Side-chain swaps in a nanobody against an ABM domain-containing protein

The starting design was a 124-residue nanobody that sat against helices, strands and loops of its target, an ABM domain-containing protein.

Target sequence: MLTRVVRMTFQEDKVEEFLENFHANKEKIRNFPGCHHLELWQDENFKNIFMTYSFWDDEAALNQYRDSELFKSVWAVTKPLFAEKPSAFSAKKMVELP

Starting nanobody: EVQLLESGGGEVQPGGSLRLSCAASGFTVSSDQMSWYRQAPGKQREWVSIILKDGSTYYAESVKGRFTISRDNAKNTLYLQMSSLRAEDTAVYYCARRVYETEEELVFGGKIYWGQGTLVTVKP

Structure prediction before any mutation:
């Protein structure tokens, strides 16, 4: 199981457009083969900073998503809204406590 | 210059075996994610298998248990050992290299460099 975090910084006047786009596509992303979890986080101090938090079967599943027409279409409308280049990382969950 | 050169394709009977090779130059096969893809006539190119930098391997469901991806770092070559071949495995097989040149590419999946392809035909 691969944990994926993507951090995005939007132009302040583009935040509502981003949220509309995310809500329009969130179920398609969540139901993409190999996806097991999806959350959207907003930074508490900088309201134009957001993170997605998701679980994928493995790196291959993530690559198939990133190569998909769904991913390309979602990011074509999202990329122009950034104020800064986004960043991402993938991690393995080593420990989980109840 | 980066090059990927596939070989080992050919005609085979159902149930037969082939080993595909991808000779790499201009980079080290262990330094990047290396994959096999295939494209059947009239179909979209589809992912078959990947080997990660750490040696972990993953397979498309349609080929699990029949295909094995591997690499030989001394020969700088990627392999696909195919067994129990079926008519639906008939395709042009491509070696692929996924590269991340920027942090932004870690978000969007990077660039994929393709070989020329090698044809595998499983006779009906």
């Amino acid at each position: 199981m691969l944990t994926r975090v993507v951090r995005m910084t939007f132009q302040e006047d583009k935040v509502e457009e981003f949220l509309e786009n995310f809500h329009a596509n969130k179920e398609k992303i969540r139901n993409f083969p190999g996806c097991h979890h999806l959350e959207l986080w907003q930074d508490e101090n900088f309201k134009n900073i957001f993170m997605t938090y998701s679980f994928w079967d493995d790196e291959a599943a993530l690559n198939q998503y990133r190569d998909s027409e769904l991913f390309k279409s979602v990011w074509a409308v999202t990329k122009p809204l950034f104020a800064e280049k986004p960043s991402a990382f993938s991690a393995k969950k080593m420990v989980e406590l109840p | 210059e980066v090059q990927l050169l596939e070989s080992g394709g050919g005609e085979v009977q159902p149930g037969g075996s082939l080993r595909l090779s991808c000779a790499a130059s201009g980079f080290t096969v262990s330094s990047d994610q290396m994959s096999w893809y295939r494209q059947a006539p009239g179909k979209q190119r589809e992912w078959v298998s990947i080997i990660l930098k750490d040696g972990s391997t993953y397979y498309a469901e349609s080929v699990k248990g029949r295909f094995t991806i591997s690499r030989d770092n001394a020969k700088n070559t990627l392999y696909l050992q195919m067994s129990s071949l079926r008519a639906e495995d008939t395709a042009v097989y491509y070696c692929a290299r996924r590269v991340y040149e920027t942090e932004e590419e870690l978000v969007f999946g990077g660039k994929i460099y393709w070989g020329q392809g090698t044809l595998v035909t499983v006779k009906p």

All structures and binding outcomes here were computed, not measured. Numbering runs sequentially along each chain and follows no antibody scheme.

On one side of the interface, the binder's Q33 in CDR1 hydrogen-bonded to target E59 and N63, while framework W47 and CDR2 residues L52 and Y58 covered target D58, E59, A60 and Q64. CDR3 supplied the rest. Its R98 formed a salt bridge with target D67, Y100 hydrogen-bonded to target R66, and E104 rested on target P86. The backbone of binder L106 and V107 hydrogen-bonded to target R4, and binder F108 lay against target F71, W75, K79 and P86. Each trial made one swap in the incumbent, the best design up to that point.

The first trial swapped F to W at position 108 in CDR3, and the model expected greatly improved binding. The tryptophan kept target F71 and W75 but gave up K79 and P86, while binder Q33 and Y100 gained contacts with target E59, and Y100 settled against target R66. The larger ring may have seated the loop better on the aromatic patch. This variant became the incumbent.

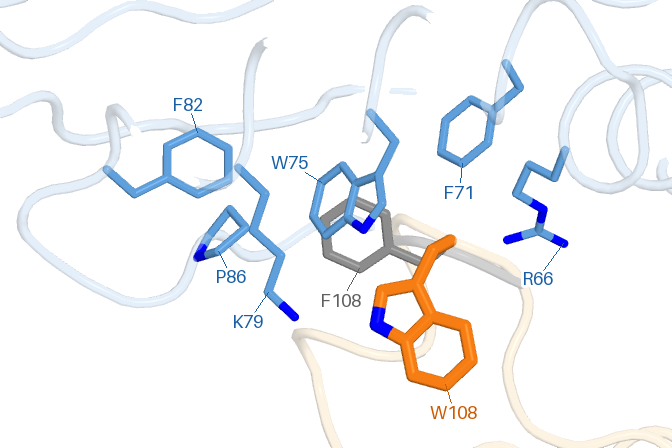
F to W at position 108, with the old side chain gray, the new one orange, and target residues including F71, W75, K79 and P86 blue. In every panel, a dashed line is a polar contact in that particular model; some don't hold up in repeat predictions, and the text doesn't count them.

With L to V at position 106 in CDR3, the binder was expected to bind far less tightly. Leucine had touched target A88 while its backbone hydrogen-bonded to target R4 and R66. The valine variant could not be placed reliably, perhaps because branching next to the backbone disturbed those bonds. Leucine stayed.

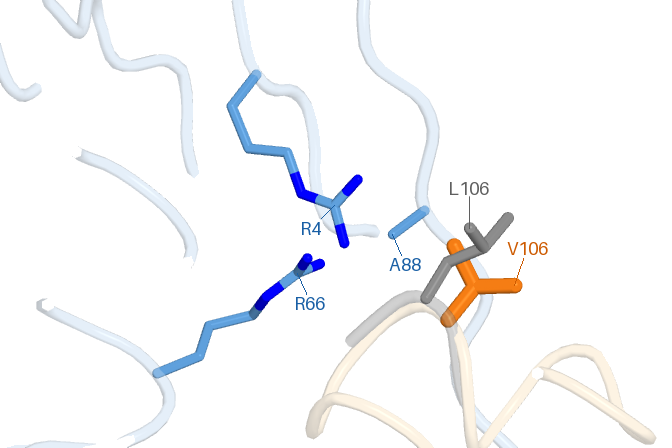
L to V at position 106, with target R4, R66 and A88.

Incorporating I to L at position 50 in CDR2 was predicted to boost affinity. Isoleucine had only grazed target A60 and N63, whereas leucine packed against E59 and A60 on the target helix. The two are isomers, so shape was the likely cause. The swap was carried forward.

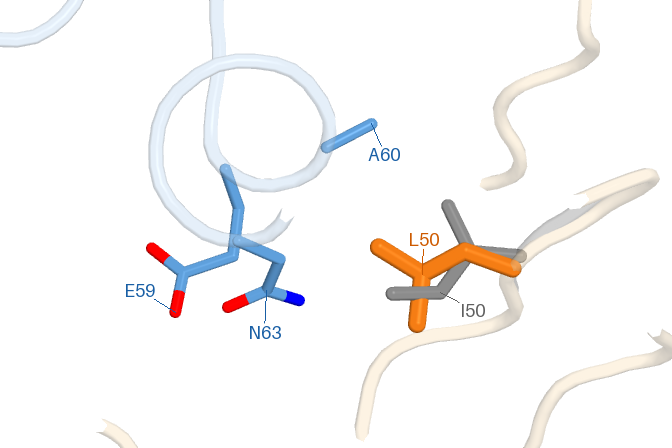
I to L at position 50, with target E59, A60 and N63.

Introduced into the new incumbent, W to M at position 108 gave a severely compromised predicted affinity. Methionine still reached target F71 and W75, and binder E104 gained a salt bridge to target K79, but binder V107 lost its backbone bond to target R4. A flexible chain probably braced the loop less well than a broad ring, and tryptophan remained.

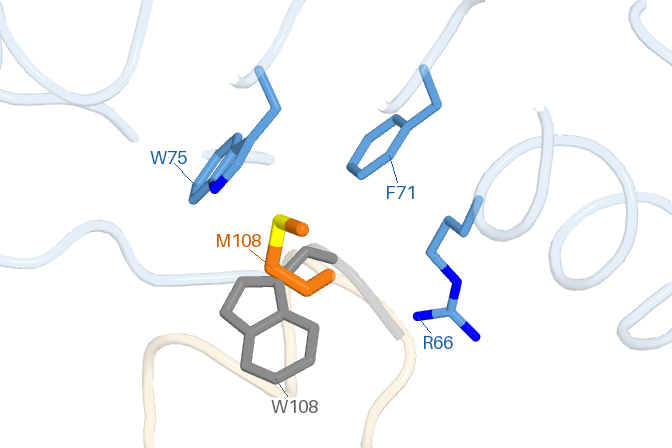
W to M at position 108, with target R66, F71 and W75.

Given L to Y at position 106, the model expected essentially unaltered binding. Tyrosine preserved the backbone bonds and the contact with target A88, and added packing on target F89 and a hydrogen bond to S90. Binder V107, however, lost touch with target V6, which may have offset those gains. The incumbent kept its leucine.

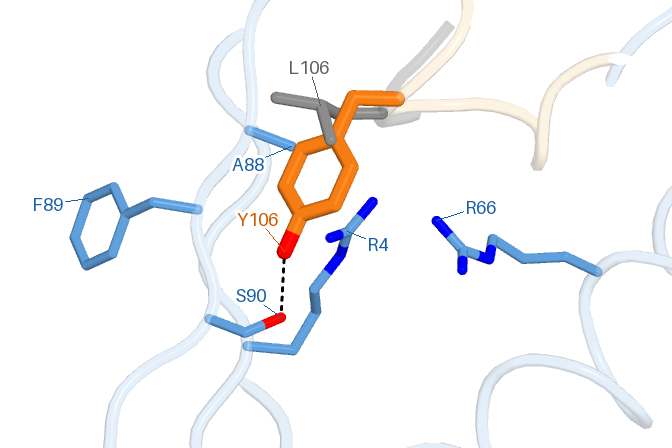
L to Y at position 106, with target R4, R66, A88, F89 and S90.

With G to A at position 109 in CDR3, the binder was expected to hold much less tightly. Glycine had just brushed target R66. Alanine pressed against it, the pose shifted, and binder V107 lost its backbone bond to target R4. Even a methyl group seemed too much for this spot, so glycine stayed.

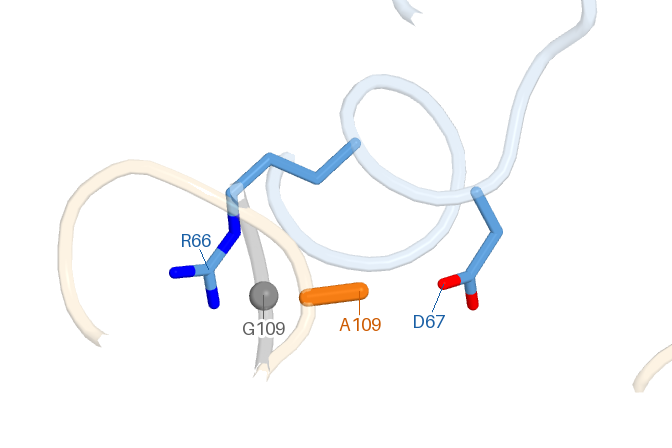
G to A at position 109, with target R66 and D67.

The next trial, G to K at position 109, was predicted to reduce affinity sharply. No dependable pose emerged, and the swap was dropped. A long, positive side chain would plausibly both crowd and repel target R66, which glycine had scarcely met.

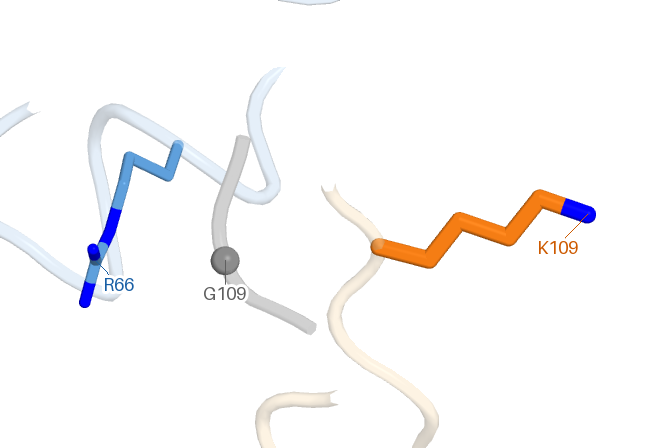
G to K at position 109, laid onto the incumbent's pose beside target R66.

Introduced into CDR1, D to S at position 32 improved the computed affinity. Neither residue made a lasting contact with the target, so the contacts did not explain the gain. The serine variant became the incumbent.

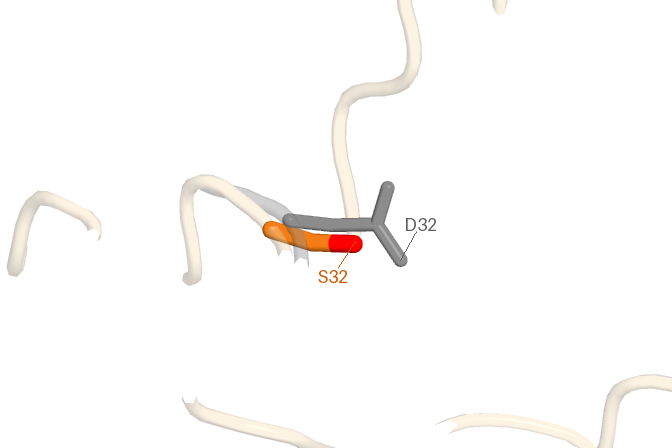
D to S at position 32, with no target residue near enough to draw.

Given G to L at position 109, the model expected greatly diminished binding. It found no convincing placement for the variant, and glycine was retained. Since uncharged leucine and alanine had fared badly along with lysine, the likelier problem was a lack of room near target R66, or a backbone shape that only glycine adopts easily.

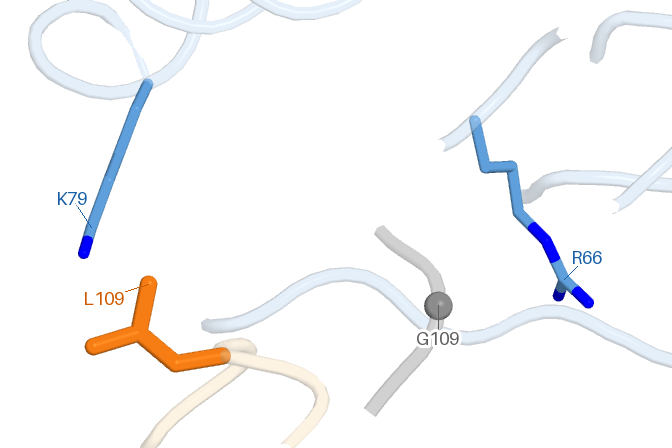
G to L at position 109, laid onto the incumbent's pose with target R66 and K79.

With L to W at position 106, the binder was expected to bind far less tightly. The backbone bonds to target R4 and R66 survived, but the contact with A88 went, and binder Y100 lost its hydrogen bond to target E59 and its packing against R66. The fused rings were perhaps too wide for a site that had accepted tyrosine. The incumbent stood.

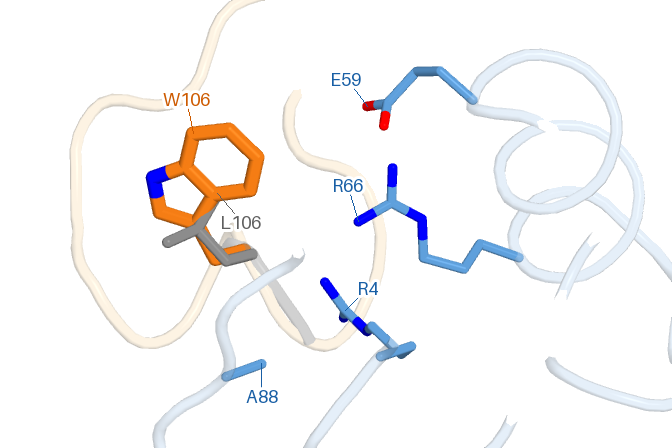
L to W at position 106, with target R4, E59, R66 and A88.

Incorporating R to T at position 98 in CDR3 was predicted to cut affinity steeply. Arginine had lain against target N63 and paired with D67, and without it the model could not settle on a pose. Short, neutral threonine cannot form that salt bridge, which suggested that the pair anchored the binder. Arginine stayed.

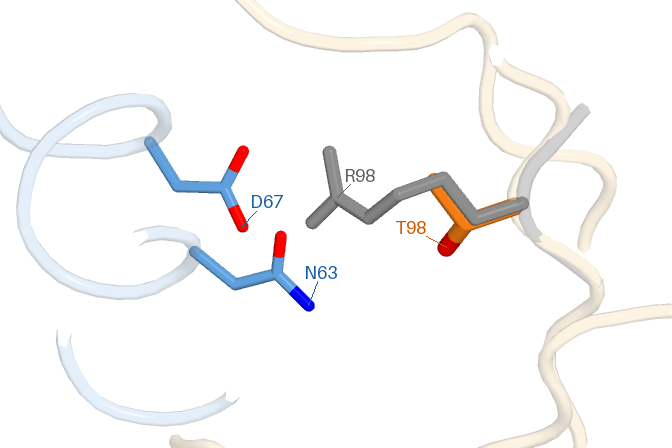
R to T at position 98, laid onto the incumbent's pose with target N63 and D67.

Introduced into CDR3, V to I at position 107 compromised the predicted affinity, though less drastically. Isoleucine kept valine's backbone bond to target R4 and its packing against target V6, W75, P86, S87 and A88, and also reached F71. Binder E104, meanwhile, came away from target K85. The extra carbon may have overfilled a snug pocket, and valine was kept.

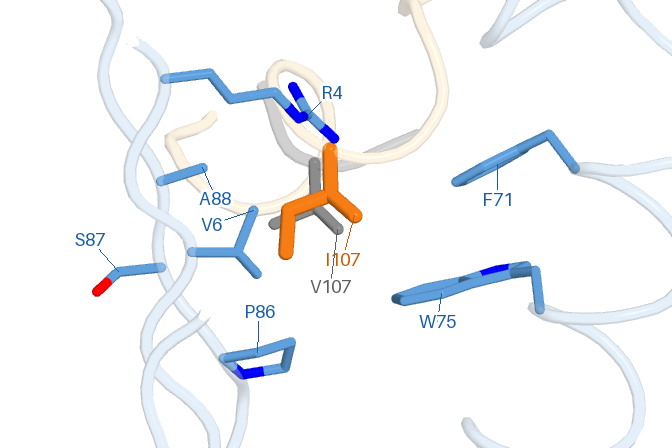
V to I at position 107, with target R4, V6, F71, W75, P86, S87 and A88.

Given E to D at position 104 in CDR3, the model expected much weaker binding. Aspartate carried the same charge and still lay against target K85 and P86, but binder Y100 lost its hydrogen bond to target E59, and binder L106 left target A88. The shorter side chain apparently unsettled other parts of the loop. Glutamate remained.

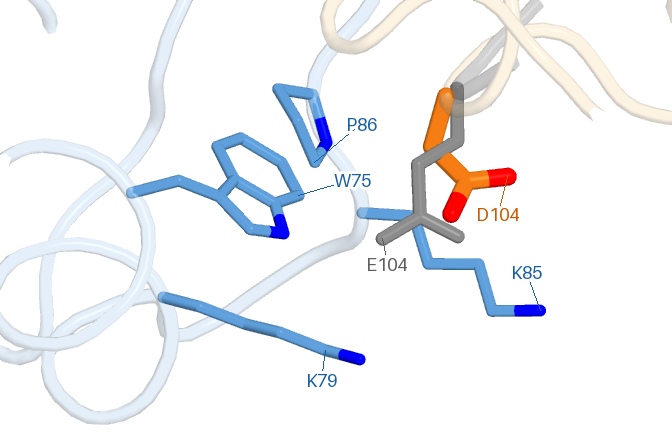
E to D at position 104, with target W75, K79, K85 and P86.

With L to G at position 50, the binder was expected to bind far more loosely. Glycine removed the side chain that had covered target E59 and A60, and no reliable pose was found. The swap probably left a gap against the helix, and it was set aside.

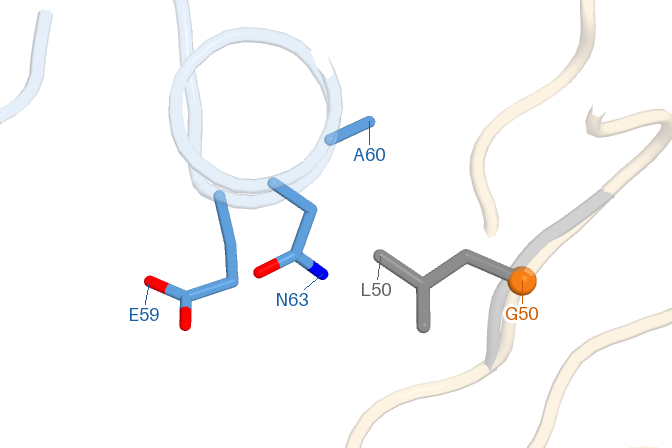
L to G at position 50, laid onto the incumbent's pose with target E59, A60 and N63.

Incorporating W to V at position 108 was predicted to reduce affinity greatly. Valine still touched target F71 and W75, and binder E104 gained contacts with target W75 and K79. However, binder Y100 lost its bond to target E59 and its packing against R66, and binder E103 left target S87. As with methionine, merely reaching the aromatic patch seemed insufficient, and tryptophan was kept.

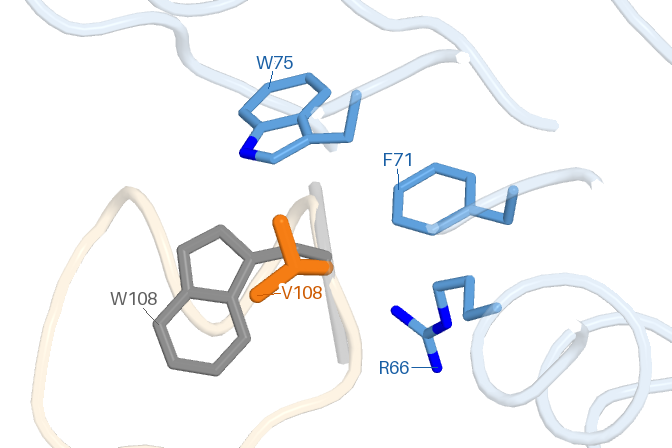
W to V at position 108, with target R66, F71 and W75.

Introduced into the incumbent, L to I at position 50, a return to the starting residue, severely compromised the predicted affinity. Packing against target E59 and A60 gave way to a glancing touch on A60 and N63. This agreed in direction with the earlier, opposite swap, and again pointed to the shape of the side chain. Leucine stayed.

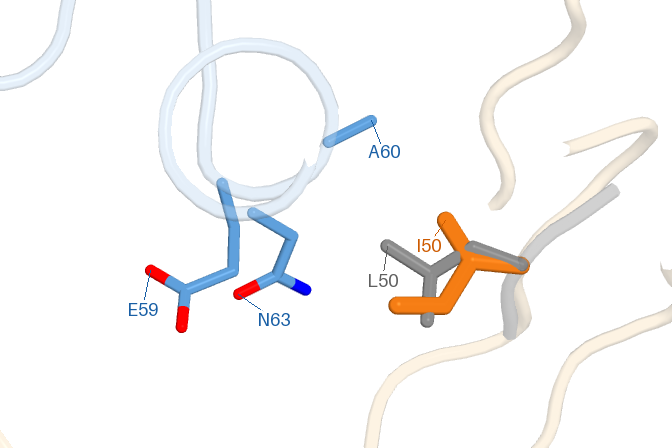
L to I at position 50, with target E59, A60 and N63.

The best design overall carried F to W at position 108, I to L at position 50 and D to S at position 32. Its interface was modelled with confidence, and its predicted binding was far better than that of the start.

Final nanobody: EVQLLESGGGEVQPGGSLRLSCAASGFTVSSSQMSWYRQAPGKQREWVSLILKDGSTYYAESVKGRFTISRDNAKNTLYLQMSSLRAEDTAVYYCARRVYETEEELVWGGKIYWGQGTLVTVKP

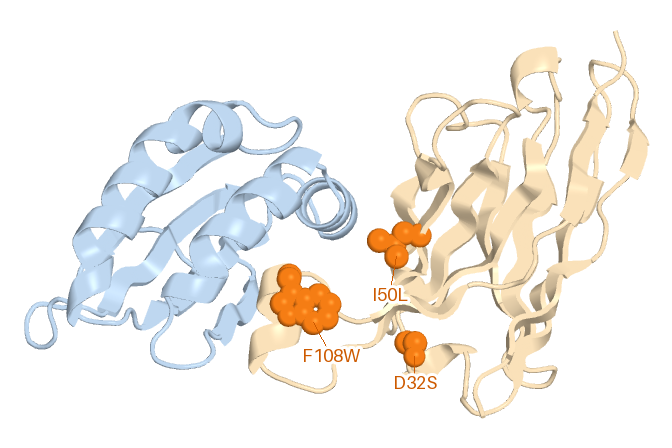
The whole final complex, with the target pale blue, the binder pale orange, and the side chains that differ from the start as orange spheres.

The predictions favored a binder whose CDR3 carried much of the interface: a large aromatic W108 against target F71 and W75, a compact V107 among the target's strand residues, and a positive R98 opposite target D67. Binder position 106 accepted leucine or tyrosine, with its backbone bonded to target R4 and R66, while position 104 favored the length of glutamate and position 109 favored glycine. Outside CDR3, the model preferred binder L50 against target E59 and A60, and serine over aspartate at position 32. It disfavored the side chains tried at 109, smaller residues at 98, 104 and 108, valine or tryptophan at 106, extra bulk at 107, and isoleucine or glycine at 50. Added contacts at the swapped residue were no assurance of better predicted binding when its neighbors lost theirs.